# One nanobody on the Veg protein, mutation by mutation

The target is the Veg protein from Clostridium.

Target sequence: MELNKTIATIKKDIQNHLGEKVTLKANGGRKKILVNDGVIESVHPSIFVVRLENDTQRTVTYSYSDVLTKTVLLYYPV

Starting nanobody sequence: QVQLQESGGGLVQPGGSLRLSCAASGLTYSTYLMSWYRQAPGKERELVATTSNIDGSTQYADSVKGRFTISRDNAKNTVSLQMNSLKPEDTAVYYCNLNAIEGHEGPLYWGQGTQVTVSS

Here is the predicted structure of the unmutated complex.
């Protein structure tokens, strides 16, 4: 059951992809989906940071709670 | 607009200590992470330590835990890295980094770097 997924499991999964490419799809409100391609730059106790591929001087930041609630979805290339 | 200035690098023998400092000027963001990264010749940049004004936490790379301590002076927007029990493997250029956050996005700022050399 997916309800057993935890913050710790989500953090560990993201840690395993540190430095790797990721696509983030997030609910932007008003039926918008925000899509960002980047590299997982850093992993912190409550949040993680993705450095944007199209502008390496900018980042997006989400909490592990945002992943748990599916506010942001992570897709890794095969 | 944000400018970061590192100081405190140098040459030290194995087992020695150094204290790095980073001062942020022009900081208008209320939410941000300040970190130390390092890059050794021929290697990719790696995160060493982070402090957050978001959740108050600190975090360290496994390779420096117990030896390095990050601290923050909120009044001066300064972050420091106390590096003890230094090893030759700690030799690198150390960069201060500030990741400003507005909503979910924000810019990264980097300092110019300060060289740390651990050699007998």

Every structure and every outcome described here is computed, not measured at the bench.

## G106I

Given G106I, the variant is expected to fall far short of the baseline in binding the target. The baseline here is the starting nanobody, and residue numbers simply count along each chain.

G106 sits in CDR3, the binder's third variable loop. It has no side chain to offer, so it works through its backbone, which pairs with the backbone of the target's T59 and also hydrogen-bonds to T59 itself. With isoleucine there, the model no longer settles on a binding pose it can trust, so we have no new contacts to read. A likely reason is size: isoleucine puts a bulky side chain where glycine has almost nothing. G106 stays.

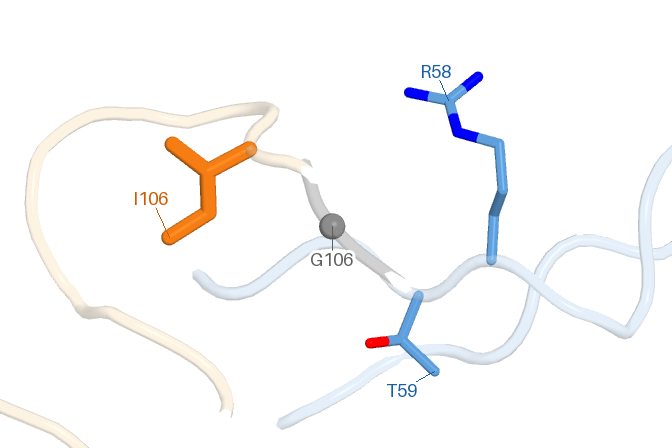
G106I in close-up, with the old side chain in gray, the new one in orange and the target's R58 and T59 in blue. Each close-up shows one of several predicted models, with close polar atoms joined by dashes; only those that persist from model to model count as bonds in the text.

## L108R

It would seem that L108R leaves predicted affinity for the target about where it was.

L108 is two residues further along CDR3. In the baseline it packs against the target's R51, Q57 and T59, and its backbone pairs with that of Q57. Arginine keeps the backbone pairing and much of the packing, and it adds a salt bridge to E41 and a hydrogen bond to the backbone of T56. But it also brings a positive charge close to R51, which is positive too, and the binder's N99 loses its hydrogen bond and packing on T59. Perhaps these gains and losses roughly cancel. With no clear advantage, the mutation is not carried forward.

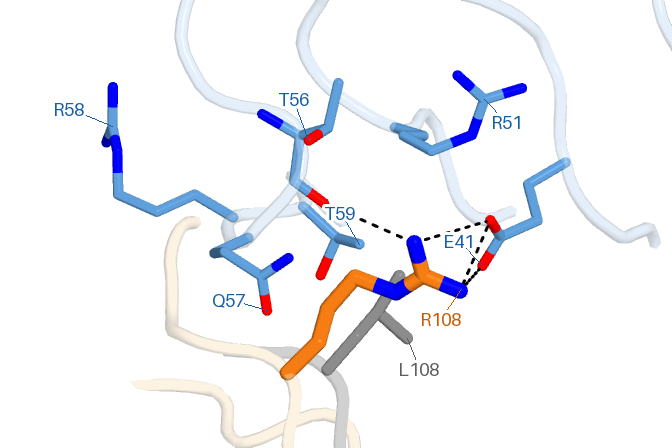
L108R in close-up, with the target's E41, R51, T56, Q57, R58 and T59.

## G106N

In simulations of the complex with the target, the G106N variant is predicted to bind far less favorably than the baseline.

We are back at the CDR3 glycine whose backbone holds T59. Asparagine is smaller than isoleucine, and it is polar, so we can see whether a more water-friendly side chain is accepted. Again the model finds no pose it trusts. Since the glycine contacts come from the backbone, the new side chain isn't needed for them, and its added bulk is the likelier problem. The baseline remains the starting nanobody.

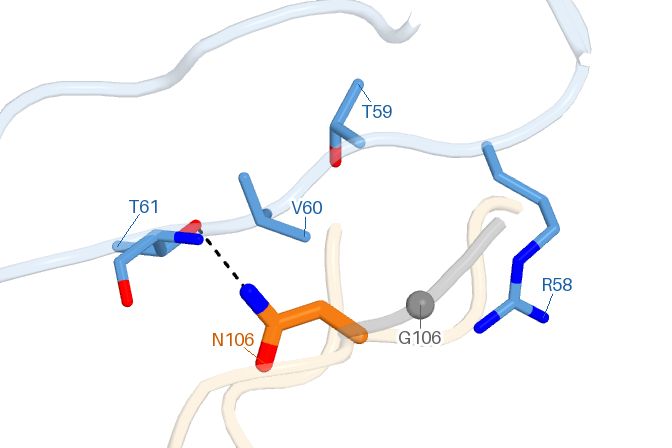
G106N in close-up, with the target's R58, T59, V60 and T61.

## S57M

Given S57M, the variant is expected to fall far short of the baseline in binding the target.

S57 belongs to CDR2, the second variable loop. It is a small residue that packs against P45, in a loop of the target. Methionine is greasier, and on paper a greasy side chain could suit a proline. Yet the predicted complex loses its definition, and no dependable contacts can be listed for M57. One plausible reading is that the longer side chain is too big for a spot that serine fills neatly. Serine stays.

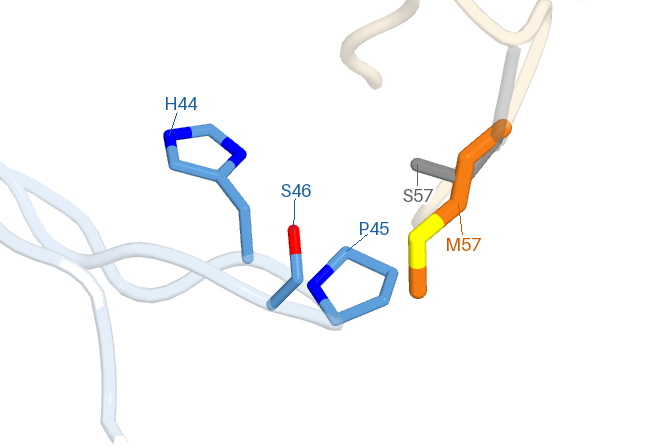
S57M in close-up, the variant laid onto the earlier design's pose, with the target's H44, P45 and S46.

## G106H

It would seem that G106H leaves predicted affinity for the target far lower.

This is the same glycine, now given an aromatic ring that can also form hydrogen bonds. The backbone links to T59 are what the baseline has at this position, and with histidine the model can't place the binder with any confidence. Isoleucine is greasy, asparagine is polar and histidine is a polar ring, so their chemistry differs widely. What they share is being larger than glycine, and that remains the simplest inference. G106 is kept.

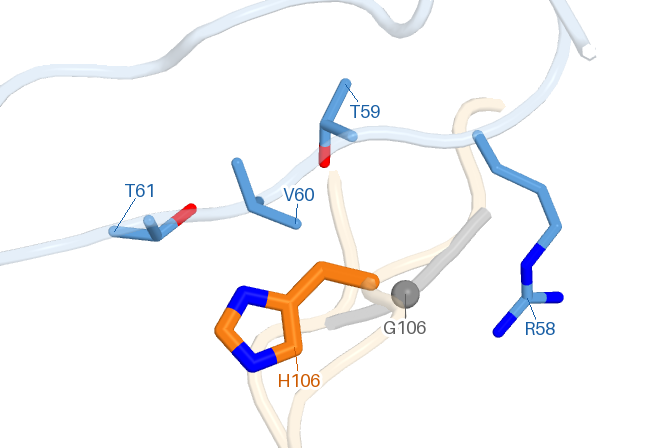
G106H in close-up, the variant laid onto the earlier design's pose, with the target's R58, T59, V60 and T61.

## T58S

In simulations of the complex with the target, the T58S variant is predicted to bind about as favorably as the baseline.

T58 is in CDR2, right beside S57, but it makes no steady contact with the target. Serine is much like threonine with one methyl group removed, and it makes no steady contact either. A small change at a residue that isn't touching the target would be expected to matter little. The baseline is unchanged.

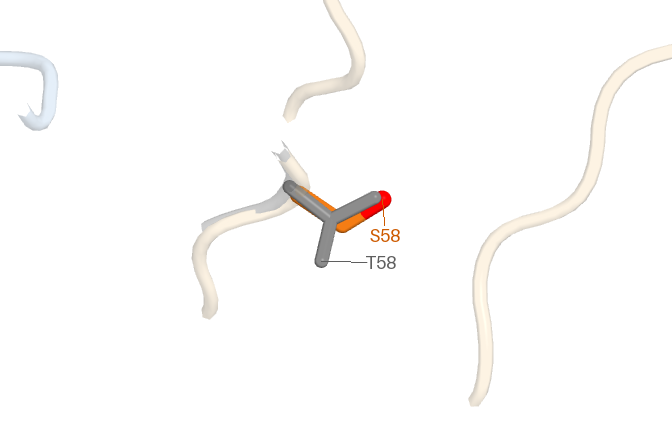
T58S in close-up, with no target residue near enough to be drawn.

## P107Y

Given P107Y, the variant is expected to surpass the baseline by a wide margin in binding the target.

P107 lies in CDR3 between G106 and L108, and in the baseline it only grazes the target's Q57 and R58. Tyrosine packs properly against both and adds a hydrogen bond to Q57. There is a cost: the neighbouring E105 gives up its packing on V60, and G106 loses one of its two backbone links to T59, keeping the backbone-to-backbone one. The likely gain is a broad aromatic ring with a polar hydroxyl, which suits a neighbourhood of long, polar side chains. This mutation is carried forward, so the baseline now has Y107.

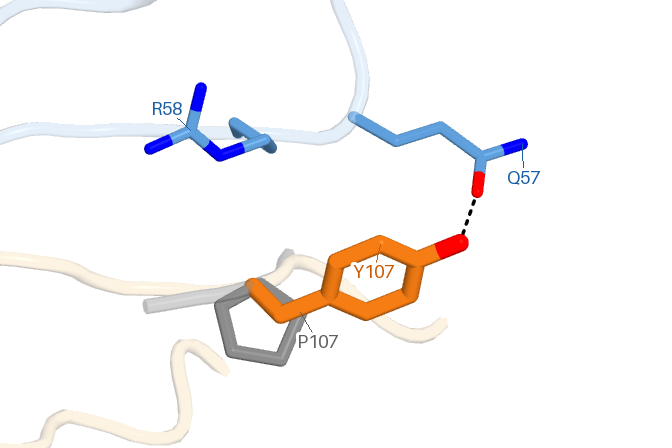
P107Y in close-up, with the target's Q57 and R58.

## L108K

It would seem that L108K leaves predicted affinity for the target about where it was.

L108 now sits next to Y107. Lysine forms a salt bridge with the target's E41, keeps the backbone pairing with Q57, and still packs on Q57 and T59, though no longer on R51. Elsewhere, the binder's Y37 loses its hydrogen bond to E41, and E105 loses its salt bridge with R58. So one salt bridge arrives as another leaves, which may be why the result is so even. Leucine stays in the baseline.

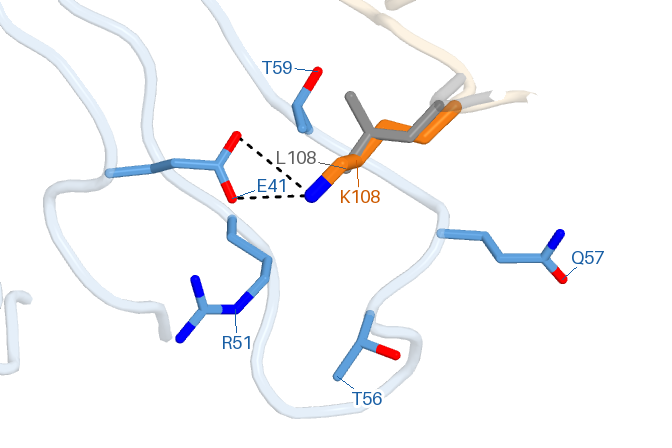
L108K in close-up, with the target's E41, R51, T56, Q57 and T59.

## L108R again

In simulations of the complex with the target, the L108R variant is predicted to bind less favorably than the baseline.

This mutation has been tried before, but now it's made alongside Y107. R108 does much the same as it did then: a salt bridge with E41, a hydrogen bond to the backbone of T56, the backbone pairing with Q57, and packing on E41, R51, Q57 and T59. It again sits close to the like-charged R51. This time E105 also loses its salt bridge with R58. That loss can't be the whole story, because L108K shows it too and comes out about even. The contacts don't settle why arginine does worse here. L108 remains.

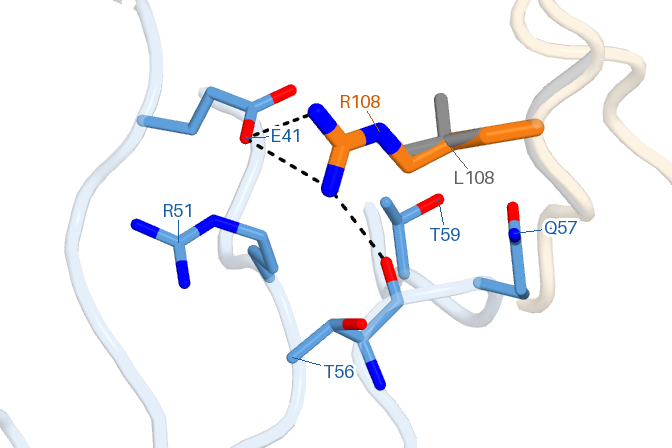
L108R in close-up, with the target's E41, R51, T56, Q57 and T59.

## Q59N

Given Q59N, the variant is expected to roughly equal the baseline in binding the target.

Q59 is in CDR2. Its side chain hydrogen-bonds to the backbone of the target's V43 and packs on H44 and P45. Asparagine has the same amide group on a shorter side chain. It gives up those contacts and forms a hydrogen bond to H44 instead. It may be that one polar contact makes up for the others, but the contacts alone can't prove that. Glutamine is kept.

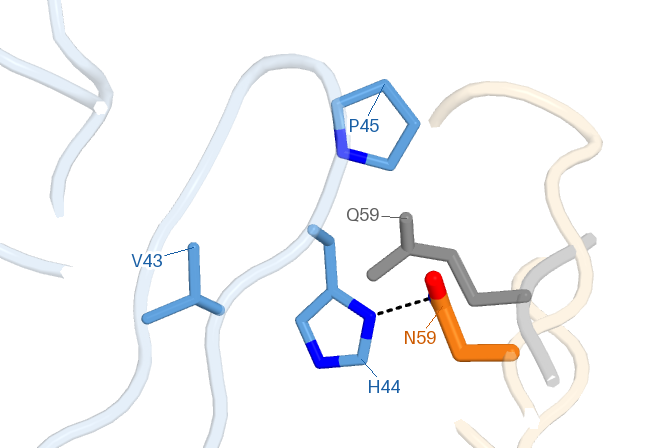
Q59N in close-up, with the target's V43, H44 and P45.

## S52F

It would seem that S52F leaves predicted affinity for the target higher.

S52 is another CDR2 residue, and in the baseline it has no steady contact with the target. Phenylalanine packs on I47, a greasy residue on one of the target's strands. Around it, Q59 now packs on V43, and the binder's W110 gains a hydrogen bond to Q57. In exchange, D55 loses its hydrogen bonds to S46, and E105 loses its salt bridge with R58. The plausible reason for the net gain is hydrophobic: a greasy ring meets a greasy side chain where serine was doing nothing. The mutation is carried forward, and the baseline now has both Y107 and F52.

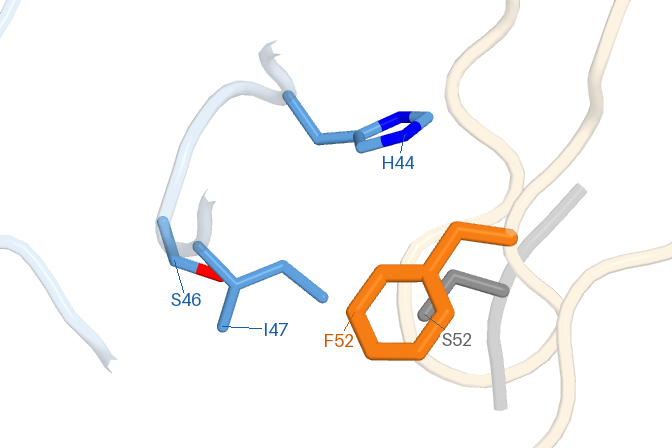
S52F in close-up, with the target's H44, S46 and I47.

## N99Y

In simulations of the complex with the target, the N99Y variant is predicted to bind far less favorably than the baseline.

N99 is in CDR3, where it packs on T59 and hydrogen-bonds to it. Taken alone, Y99 looks busy: it hydrogen-bonds to both T59 and T61 and packs on V49. But the whole binder shifts on the target. Y107 no longer packs on Q57, Y37 loses its hydrogen bond to E41, and Q59 comes off V43, although L33, D55 and Q59 pick up other contacts. Tyrosine is much larger than asparagine, so it may be forcing the shift. The lesson for us is to read the whole interface, not just the mutated residue. N99 stays.

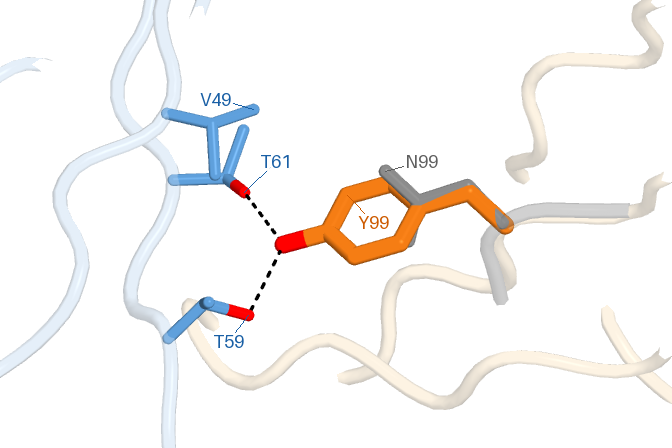
N99Y in close-up, the old binder laid onto the new pose, with the target's V49, T59 and T61.

## L33Q

Given L33Q, the variant is expected to fall short of the baseline in binding the target.

L33 is in CDR1, the first variable loop, and it packs on the target's H44 and V49. Glutamine is similar in size but polar. It swaps that packing for hydrogen bonds to S42 and H44. Meanwhile, Q59 trades V43 for S42, and I101 loses its packing on T61. The probable reason is that a polar side chain is a poor substitute for a greasy one beside V49, even when it finds hydrogen bonds. Leucine is kept.

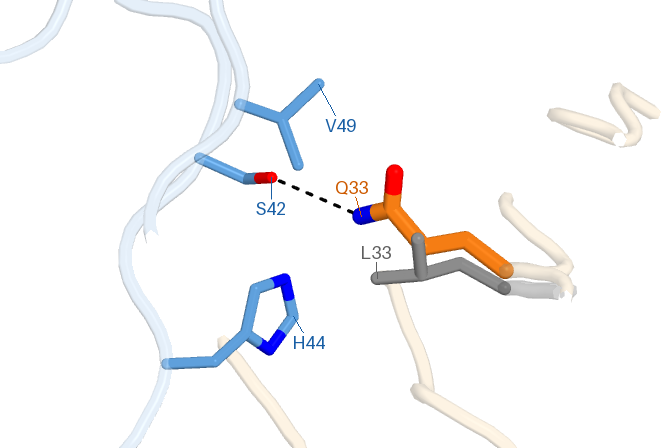
L33Q in close-up, with the target's S42, H44 and V49.

## D55W

It would seem that D55W leaves predicted affinity for the target lower.

D55, in CDR2, has only a light touch on P45 and S46 in the current baseline. Tryptophan is far larger, yet it manages only a light touch on S46. So the binder gives up a negative charge and gets no real packing in return, which may be why it does worse. Aspartate stays.

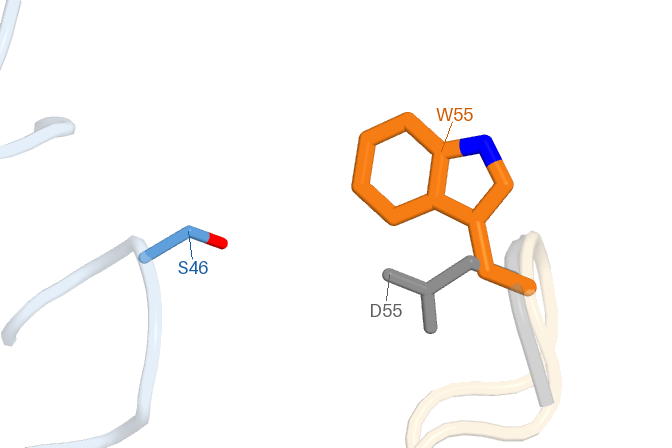
D55W in close-up, the old binder laid onto the new pose, with the target's S46.

## D55F

In simulations of the complex with the target, the D55F variant is predicted to bind less favorably than the baseline.

Here is another aromatic at the same CDR2 position. Phenylalanine makes no steady contact at all, so even the light touch on P45 and S46 is gone. As with tryptophan, a charged side chain is replaced by a greasy one that finds nothing to pack on, and that is a reasonable guess at the cause. The baseline is unchanged.

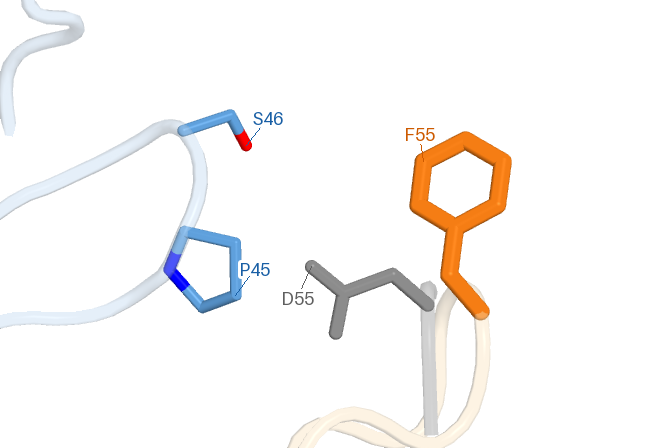
D55F in close-up, with the target's P45 and S46.

## D55E

Given D55E, the variant is expected to roughly equal the baseline in binding the target.

Glutamate keeps the negative charge of D55 on a slightly longer side chain. It packs on P45 and S46 and hydrogen-bonds to S46, including its backbone. That is a richer set of contacts than aspartate has, yet the prediction hardly moves, and the contacts don't tell us why. It is a useful reminder that more contacts need not mean a better predicted binder. Aspartate remains.

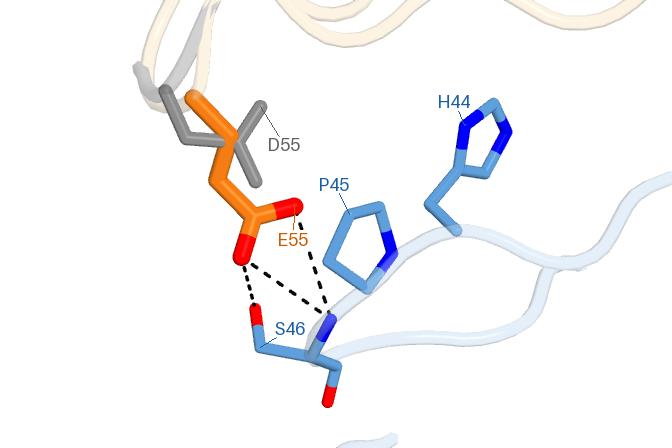
D55E in close-up, with the target's H44, P45 and S46.

## G106E

It would seem that G106E leaves predicted affinity for the target far lower.

In the current baseline, the backbone of this CDR3 glycine pairs with the backbone of T59. Glutamate brings a negative charge near the target's R58, which might sound attractive. But the model again has no trustworthy pose, so we can't say that any such attraction forms. The added bulk is still the explanation that fits every replacement so far. Glycine is kept.

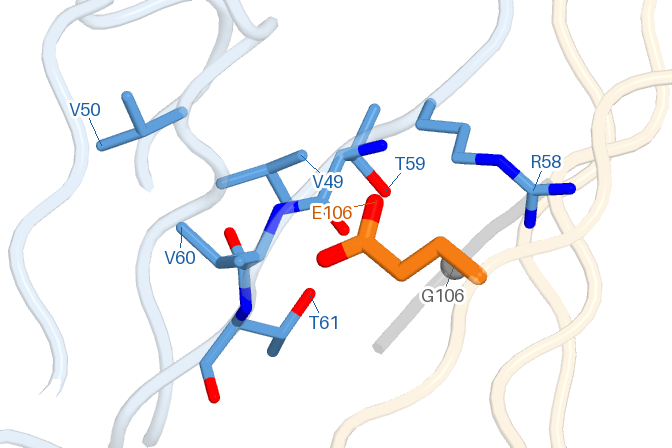
G106E in close-up, the variant laid onto the earlier design's pose, with the target's V49, V50, R58, T59, V60 and T61.

## G106L

In simulations of the complex with the target, the G106L variant is predicted to bind far less favorably than the baseline.

Leucine is greasy, like isoleucine, but branches further from the backbone. The change of shape doesn't help: the glycine's pairing with T59 can't be recovered in any pose the model trusts. Once more, size is the likely obstacle. The baseline keeps G106, along with F52 and Y107.

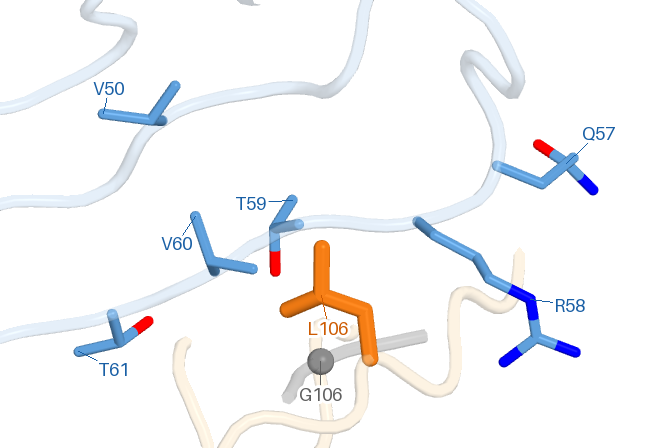
G106L in close-up, the variant laid onto the earlier design's pose, with the target's V50, Q57, R58, T59, V60 and T61.

## The best design

The best design overall is the starting nanobody with two mutations, P107Y and S52F. It is predicted to bind far better than the start.

Final nanobody sequence: QVQLQESGGGLVQPGGSLRLSCAASGLTYSTYLMSWYRQAPGKERELVATTFNIDGSTQYADSVKGRFTISRDNAKNTVSLQMNSLKPEDTAVYYCNLNAIEGHEGYLYWGQGTQVTVSS

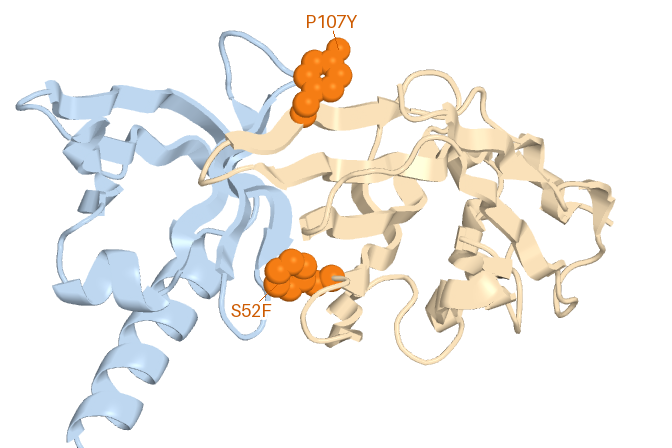
The whole final complex, with the target in pale blue, the binder in pale orange, and the side chains that differ from the start shown as orange spheres.

## What this target wants from a binder

The predictions favor a CDR3 that runs along the target's strand residues with its backbone. G106 pairs with T59, L108 pairs with Q57, and H104 pairs with T61. At 106, keep glycine: all five replacements, whether greasy, polar, ringed or charged, are predicted to be far worse. At 107, a large aromatic with a polar group pays off, since tyrosine covers Q57 and R58 where proline barely reached them.

At 108, leucine is a sound choice. Lysine and arginine can reach E41, but neither is predicted to improve binding, and arginine does worse once Y107 is present. At 99, asparagine fits against T59, and the one larger residue tried there comes with a shift of the whole binder.

CDR1 and CDR2 cover a greasier patch. F52 on I47 and L33 on H44 and V49 suggest hydrophobic side chains there, and the polar swap at 33 is predicted to cost affinity. At 57, keep the small serine against P45, since methionine is predicted to fare far worse. At 55, keep an acid: aspartate and glutamate come out about even, while tryptophan and phenylalanine lose ground. Position 59 accepts either glutamine or asparagine, though that was tested before F52 arrived. Position 58 seems to matter little, at least for a change as mild as threonine to serine.

So the predictions favor filling idle positions that face a suitable partner, as 52 and 107 did, and leaving tight spots small. They also warn against trusting a new hydrogen bond or salt bridge by itself. Several mutations here gain one and still fail to beat the baseline.